# Tuning a nanobody against a Bacillales minor capsid protein

Target, a minor capsid protein from Bacillales (possibly one domain of it): MVRPIPKQLLIHSVQYREYEQNERWGERWLDIVPVINVLVKPSTSLTVTATGEQVNSQSILFLDAKYSKPFVEMKEKSEVIFNGRTMKVNKVSPFYTFDGDLPHHYEVELI

Starting nanobody, numbered sequentially along the chain: QVQLQESGGGLVQAGGSLRLSCAASGSTSSIDKIGWYRQAPGKEREQVAGIFSDGTTSYADSVKGRFTISRDNDTVYLQMNSLKPEDTAVYYCAAYIIRYRYGFDYSEYWGQGTQVTVSS

Predicted complex (target, then binder):
């Protein structure tokens, strides 16, 4: 069995606002949900947005199924607020263990 | 490769203060987190405080308000105030380099430890 991300590395908390597209109302971001026991790692990797724009990522956010609360599958275009900085969710990558059908963790690219 | 060296331990009266230092060398620009840990005889090693490369800090509940972790270049400090006999332990620093190319992974490097003894 693959072990969880060590809790001692999940020292961050973020505020999360899920993106919702409503064809009648346009775009909106839902109410803030605090997500605790996560890891925000600085990153400057070149990446591509949903509209094809080439940008540098700011961070990779890690959520662990055992320790992160809530364990949320974040949505593209959602907002993540960390240390007064608002970032956008660009890509969400689930990682599964060989013996599980639920994600072991998520790696979330923030721009 | 990362090498860590602790210093600043010693004997102190209860209520006193000590400042521990953790000097990092080698591939220090890659370090994501440096943490202070302690282990008393017959007990499991526990994290006391941690500092991330972005300056975010964390503390064990037992030391909140008494201990402060800080960083100056490649040296991480642990300021320990209002020391109690139950703070007696060997204190270790550890450095973590986090990778995620093929899923989450990390490397862990430990110092040799420094003894802190708090007498009543």
């Amino acid at each position: 069995m693959v072990r969880p991300i060590p809790k001692q590395l999940l020292i961050h908390s973020v505020q999360y606002r899920e993106y919702e597209q409503n064809e009648r109302w346009g775009e909106r971001w839902l109410d803030i949900v605090p997500v605790i026991n996560v890891l925000v790692k600085p990153s400057t990797s070149l990446t591509v947005t949903a509209t094809g724009e080439q940008v540098n990522s700011q961070s990779i956010l890690f959520l662990d199924a055992k320790y992160s609360k809530p364990f949320v599958e974040m949505k593209e275009k959602s907002e993540v607020i960390f240390n007064g900085r608002t970032m956008k969710v660009n890509k969400v990558s689930p990682f599964y263990t060989f013996d599980g059908d639920l994600p072991h963790h998520y790696e979330v690219e923030l721009i | 490769q990362v090498q860590l060296q602790e210093s600043g331990g010693g004997l102190v009266q209860a209520g006193g203060s000590l400042r521990l230092s953790c000097a990092a060398s080698g591939s220090t620009s890659s370090i994501d987190k440096i943490g202070w840990y302690r282990q008393a005889p017959g007990k499991e090693r526990e994290q006391v405080a941690g500092i991330f490369s972005d300056g975010t800090t964390s503390y064990a509940d037992s030391v909140k308000g008494r201990f402060t972790i800080s960083r100056d270049n490649d040296t991480v400090y642990l300021q320990m105030n209002s020391l109690k006999p139950e703070d007696t332990a060997v204190y270790y620093c550890a450095a973590y380099i986090i990778r995620y190319r093929y899923g989450f992974d990390y490397s862990e490097y430990w110092g040799q430890g420094t003894q802190v003894t708090v007498s009543s």

Every structure and outcome here is a prediction, and none rests on a binding measurement.

## 1. Position 32

Mutating aspartate 32 to glutamate in the nanobody's CDR1 is predicted to be severely damaging relative to the starting design, our initial reference. Asp32 forms a salt bridge with target Lys41. Glutamate keeps the charge but is longer, so reach may matter, although the candidate cannot be placed reliably enough to tell.

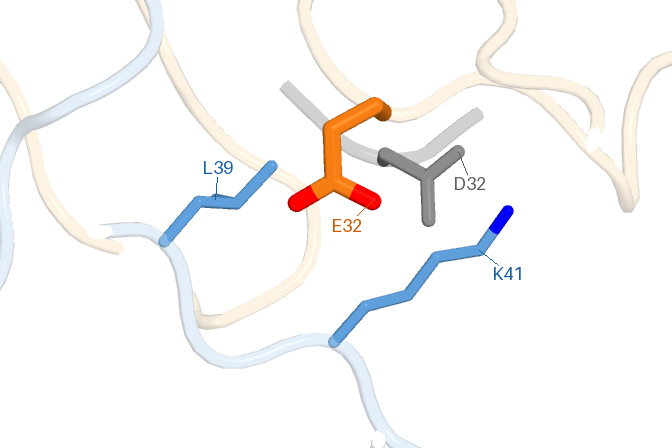
Aspartate 32 (old side chain, gray) to glutamate (new, orange), with target Leu39 and Lys41 (blue). Each close-up shows one of several predicted models, with close polar atoms joined by dashes; only those that persist from model to model count as bonds in the text.

## 2. Position 53

Serine 53 to aspartate, in CDR2, is expected to be neutral, so the reference stands. Serine only grazes target Pro42 and aspartate finds no lasting partner, which suggests little is at stake in the exchange.

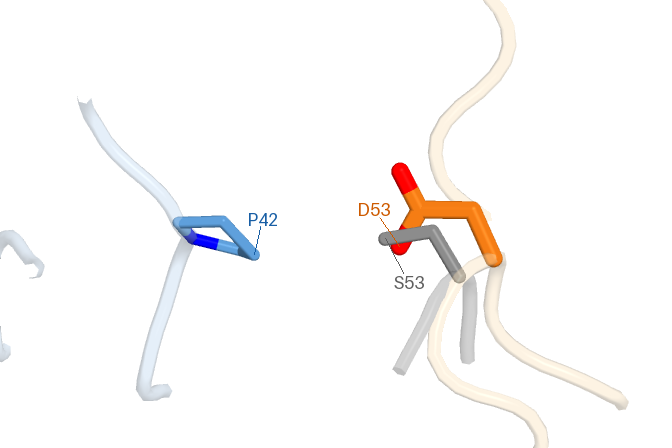
Serine 53 to aspartate, with target Pro42.

## 3. Position 103

In CDR3, glycine 103 to alanine is expected to hurt. Gly103 brushes target Phe95, His105 and Glu107. A methyl group might crowd this spot or restrict the loop's backbone, but the candidate's placement is too uncertain to show either.

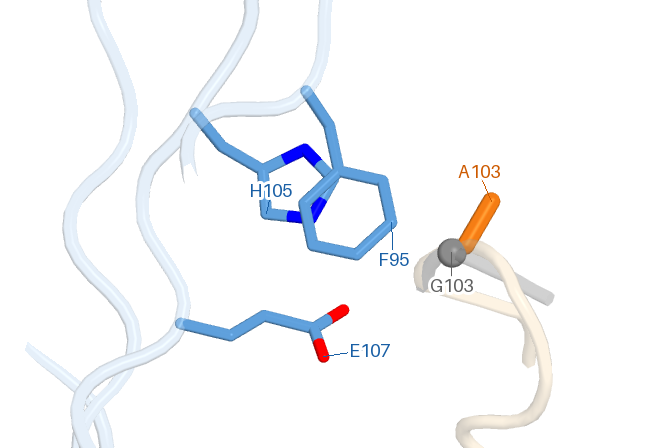
Glycine 103 to alanine, with target Phe95, His105 and Glu107.

## 4. Position 53

Serine 53 to phenylalanine is predicted to be advantageous. The ring rests against target Pro42, plausibly burying nonpolar surface that serine leaves open. Neighbors adjust too, and may contribute: binder Phe52 trades target His12 for Leu9. This candidate becomes the reference.

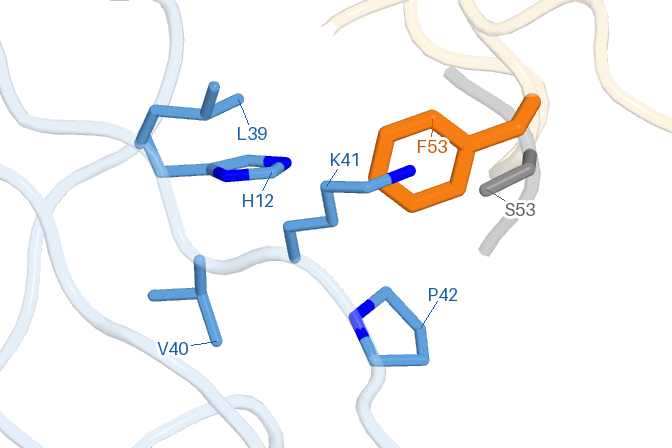
Serine 53 to phenylalanine, with target Leu39, Lys41 and Pro42.

## 5. Positions 33, 58 and 98

Together, lysine 33 to arginine, serine 58 to asparagine and isoleucine 98 to leucine are expected to hurt badly. In the reference, Lys33 hydrogen-bonds to target Gln8, Ile98 lies against target Lys41, and Ser58 has no consistent partner. Conservative as the mutations look, no dependable complex emerges, and none can be blamed individually.

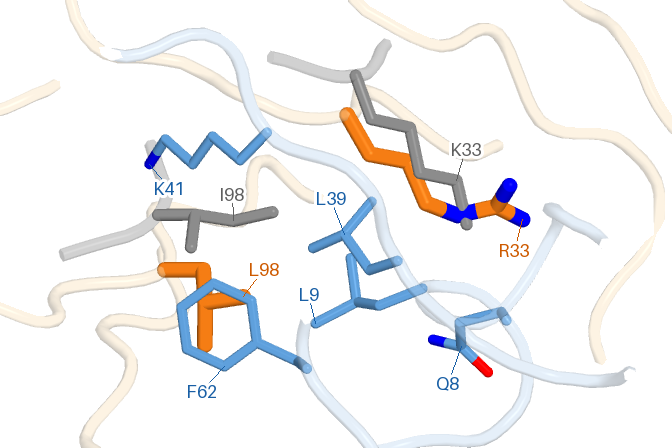
Isoleucine 98 to leucine and lysine 33 to arginine, with target Gln8, Leu9 and Lys41.

## 6. Position 33

Lysine 33 to phenylalanine is predicted to be damaging. A hydrogen bond to target Gln8 gives way to packing against Gln8 and Leu9. In this background the ring may not repay the lost bond, though contacts gained elsewhere make the result hard to explain.

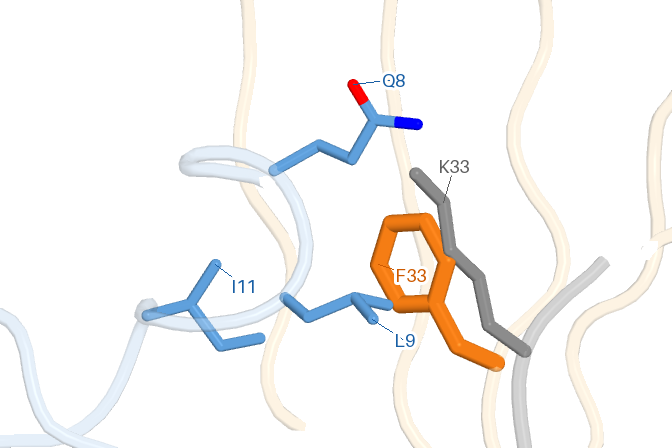
Lysine 33 to phenylalanine, with target Gln8, Leu9 and Ile11.

## 7. Position 99

Changing CDR3's arginine 99 to serine is predicted to be tolerated, without gain, and the reference stays. Neither side chain steadily engages the target, which probably explains the indifference.

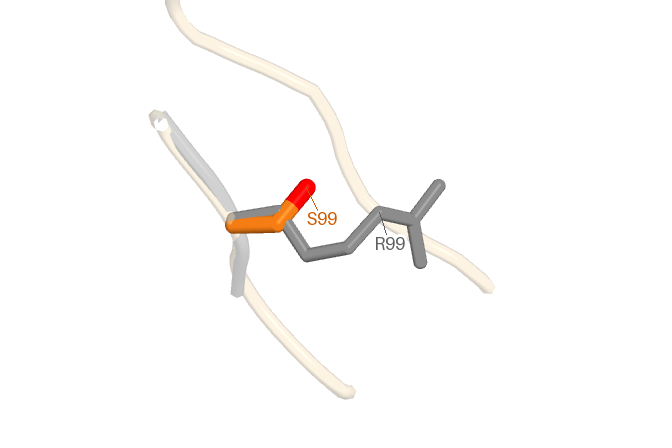
Arginine 99 to serine, with no target residue near enough to draw.

## 8. Positions 33, 96 and 103

This candidate combines lysine 33 to leucine, tyrosine 96 to tryptophan and glycine 103 to serine, and is expected to hurt. Leu33 meets target Leu9, Ser103 presses on target Phe95, and Trp96 covers target Pro6, Gln8 and Leu9, where tyrosine only skims Gln8. However, Gln8 loses its hydrogen bonds from binder Lys33 and framework Tyr37, a cost that may outweigh the added packing.

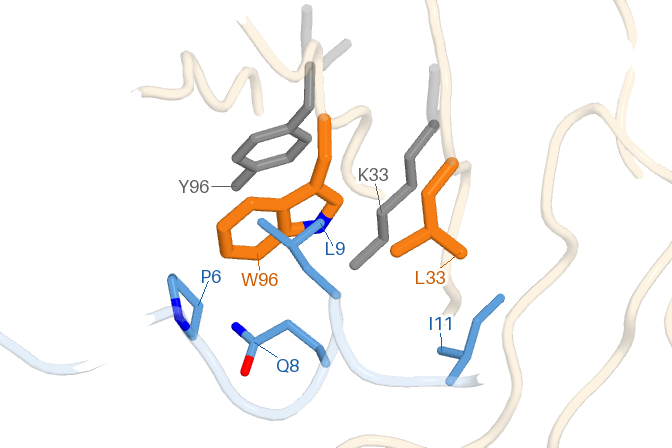
Tyrosine 96 to tryptophan and lysine 33 to leucine, with target Pro6, Gln8 and Leu9.

## 9. Positions 32, 104 and 106

Heavy damage is predicted for aspartate 32 to histidine, phenylalanine 104 to valine and tyrosine 106 to glycine. In the reference, Asp32 pairs with target Lys41, Phe104 nestles among target Ile5, Leu9, Phe62 and His105, and Tyr106 covers target Pro6. Losing a charge and two CDR3 rings plausibly explains why the candidate has no convincing placement.

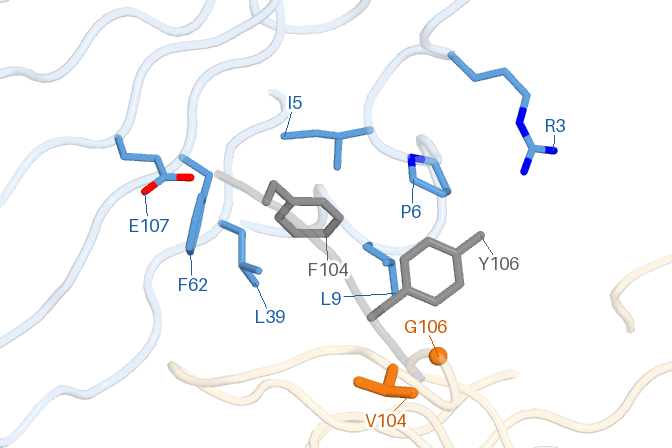
Phenylalanine 104 to valine and tyrosine 106 to glycine, overlaid on the reference pose, with target Ile5, Pro6, Leu9 and Phe62.

## 10. Positions 33, 52 and 99

Lysine 33 to phenylalanine, phenylalanine 52 to leucine and arginine 99 to serine are jointly expected to help. Phe33 again exchanges a hydrogen bond for packing on target Gln8 and Leu9. In CDR2, Leu52 touches target Ile11, His12 and Leu39, where Phe52 touches Leu9 and Ile11. Ser99 stays unengaged.

Since Phe33 alone is expected to hurt, the smaller Leu52 may make room for its ring, though no candidate isolates that mutation. All three pass into the new reference.

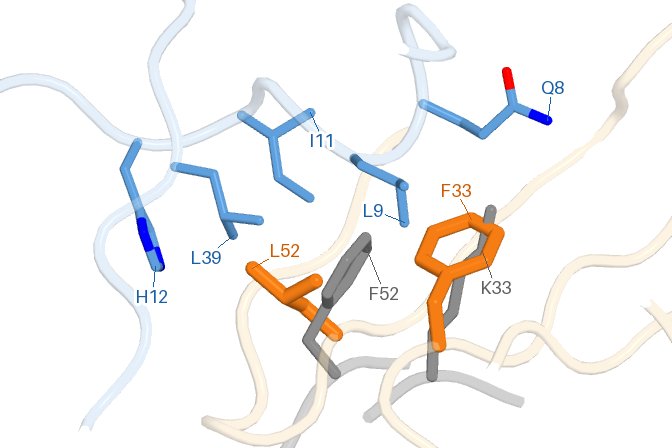
Phenylalanine 52 to leucine and lysine 33 to phenylalanine, with target Gln8, Leu9, Ile11, His12 and Leu39.

## 11. Position 53

Phenylalanine 53 to isoleucine is predicted to be tolerated but does not displace the reference. The ring's contacts, now with target Leu39, Lys41 and Pro42, disappear. Binder Thr56 gains packing and a hydrogen bond with target His12, which may compensate.

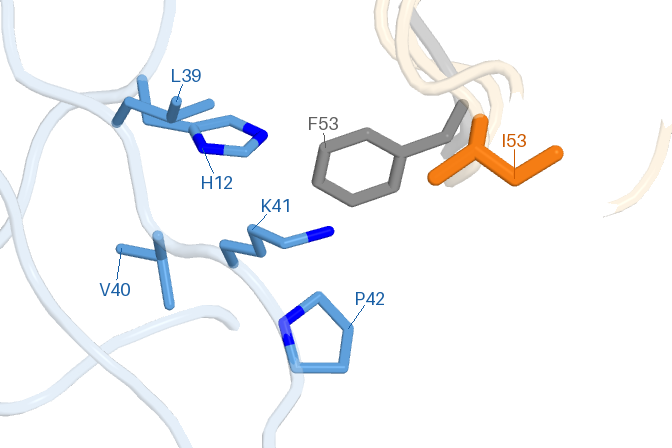
Phenylalanine 53 to isoleucine, with target His12, Leu39, Lys41 and Pro42.

## 12. Position 33

Reverting phenylalanine 33 to lysine is expected to hurt greatly. Lysine still reaches target Gln8 and Leu9, even hydrogen-bonding to the Gln8 backbone, but binder Leu52, Tyr96 and Ile98 lose target Leu39, Pro6 and Lys41, respectively. The ring seems to support the surrounding packing here. Compare candidate 6: a residue's value can reverse with its neighbors.

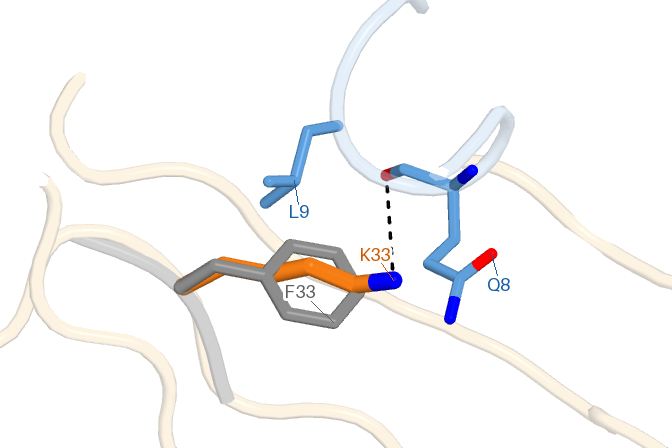
Phenylalanine 33 to lysine, with target Gln8 and Leu9.

## 13. Position 54

Aspartate 54 to glycine is predicted to be damaging. Its hydrogen bond to target His12 vanishes, and binder Phe53 lets go of target Leu39, Lys41 and Pro42. Because candidate 11 tolerates losing that packing, the missing bond or a looser CDR2 is the likelier cause.

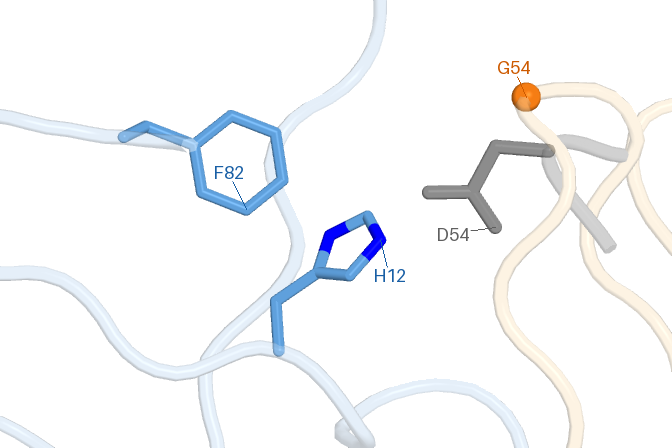
Aspartate 54 to glycine, with target His12 and Phe82.

## 14. Positions 58, 103 and 104

Combining serine 58 to arginine, glycine 103 to phenylalanine and phenylalanine 104 to leucine is expected to hurt severely. Arg58 keeps target Ile11 and adds a hydrogen bond to the target's Leu10 backbone, while Phe103 leans on target Phe95. Yet Leu104 retains only target Ile5 and His105, giving up Pro6, Leu9, Phe62 and the backbone bond to Glu107. That underfilled patch is a plausible cause, alongside the loss of glycine.

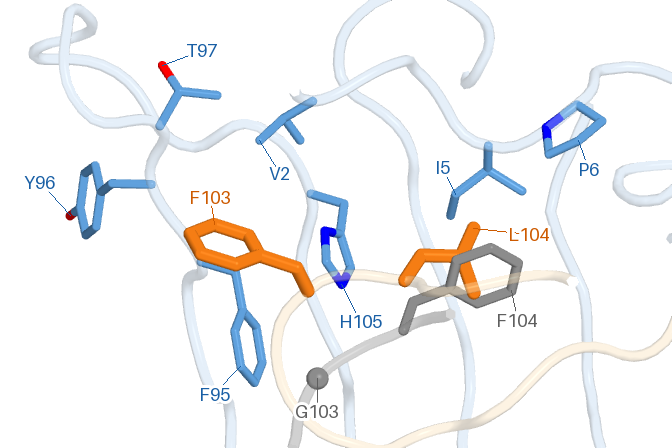
Phenylalanine 104 to leucine and glycine 103 to phenylalanine, with target Ile5, Pro6, Phe95 and His105.

## 15. Positions 32, 98 and 104

Aspartate 32 to glutamate, isoleucine 98 to arginine and phenylalanine 104 to serine are predicted to be highly damaging together. Glu32 preserves the salt bridge to target Lys41, but the nanobody shifts. Arg98 meets target Phe62 instead of Leu9 and Lys41, and Ser104 merely grazes target Val2 and Arg3. Polar side chains probably suit this hydrophobic surface poorly.

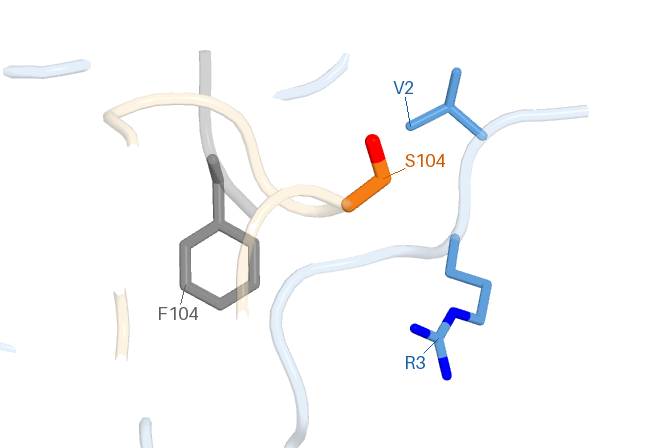
Phenylalanine 104 to serine, with the reference binder overlaid on the new pose near target Val2 and Arg3.

## 16. Positions 32, 54 and 58

With aspartate 32 to glutamate, aspartate 54 to tryptophan and serine 58 to glycine, the predicted damage is large. The original residues engage target Lys41, His12 and Ile11, respectively; their replacements cannot be located with confidence. Candidate 1 suggests that Glu32 alone could account for much of the harm.

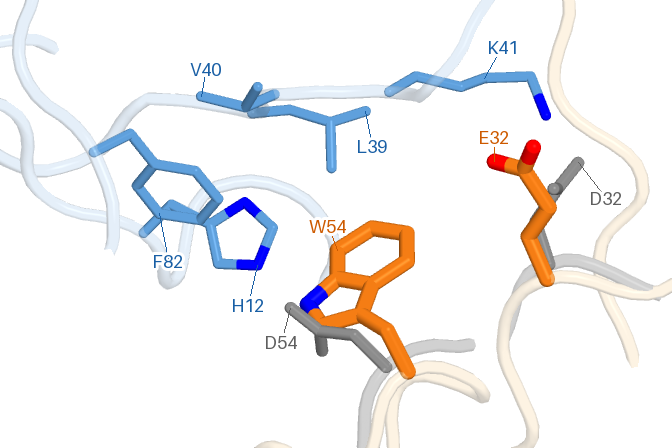
Aspartate 54 to tryptophan and aspartate 32 to glutamate, overlaid on the reference pose, with target His12, Lys41 and Phe82.

## 17. Position 53

Phenylalanine 53 to threonine is expected to make little difference, leaving the reference unchanged. As with isoleucine, packing against target Leu39, Lys41 and Pro42 is lost while binder Thr56 engages target His12, perhaps balancing the loss.

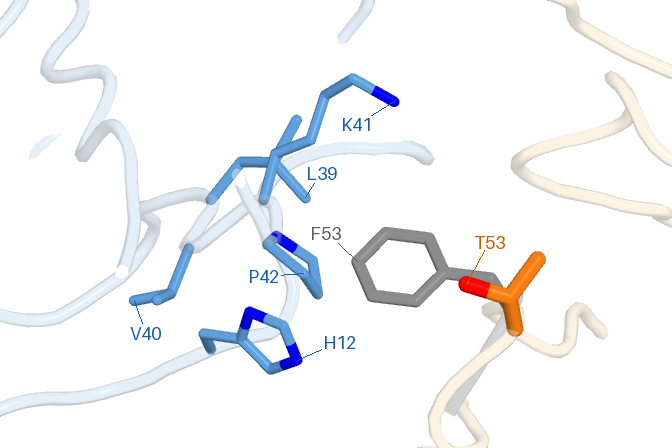
Phenylalanine 53 to threonine, with target His12, Leu39, Lys41 and Pro42.

## What the predictions favor

The best design is candidate 10: QVQLQESGGGLVQAGGSLRLSCAASGSTSSIDFIGWYRQAPGKEREQVAGILFDGTTSYADSVKGRFTISRDNDTVYLQMNSLKPEDTAVYYCAAYIISYRYGFDYSEYWGQGTQVTVSS

It carries Phe33, Leu52, Phe53 and Ser99, together predicted to be highly advantageous over the start, with moderate confidence in the modelled interface.

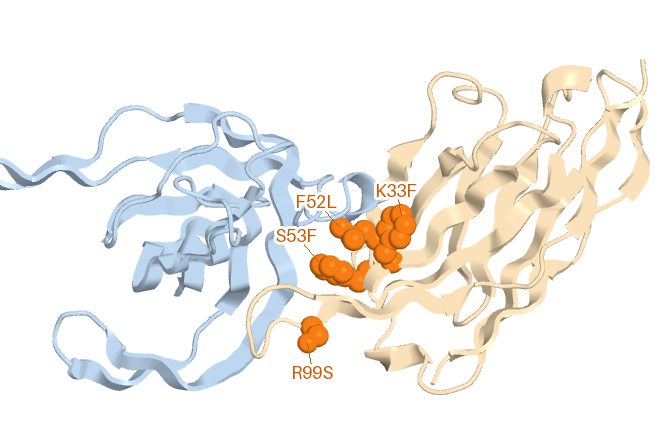
The final complex, with the target pale blue, the nanobody pale orange and the mutated side chains as orange spheres.

The predictions favor hydrophobic CDR3 side chains: Phe104 over target Ile5, Pro6, Leu9, Phe62 and His105, supported by binder Tyr96, Ile98, Tyr100 and Tyr106. Every candidate replacing Phe104 fares far worse, though each carries other mutations too. Around target Leu9 and Ile11, the preferred combination is an aromatic ring at binder position 33 with the smaller leucine at 52.

The favored polar contacts include the short acid Asp32 with target Lys41, Asp54 with target His12, and Tyr37 and Tyr96 with target Gln8. Binder position 99 accepts arginine or serine, and in the best design position 53 also accepts isoleucine or threonine. The predictions argue against lengthening Asp32, enlarging Gly103, removing the Asp54 side chain, shrinking Phe104, or choosing position 33 without regard to its neighbors.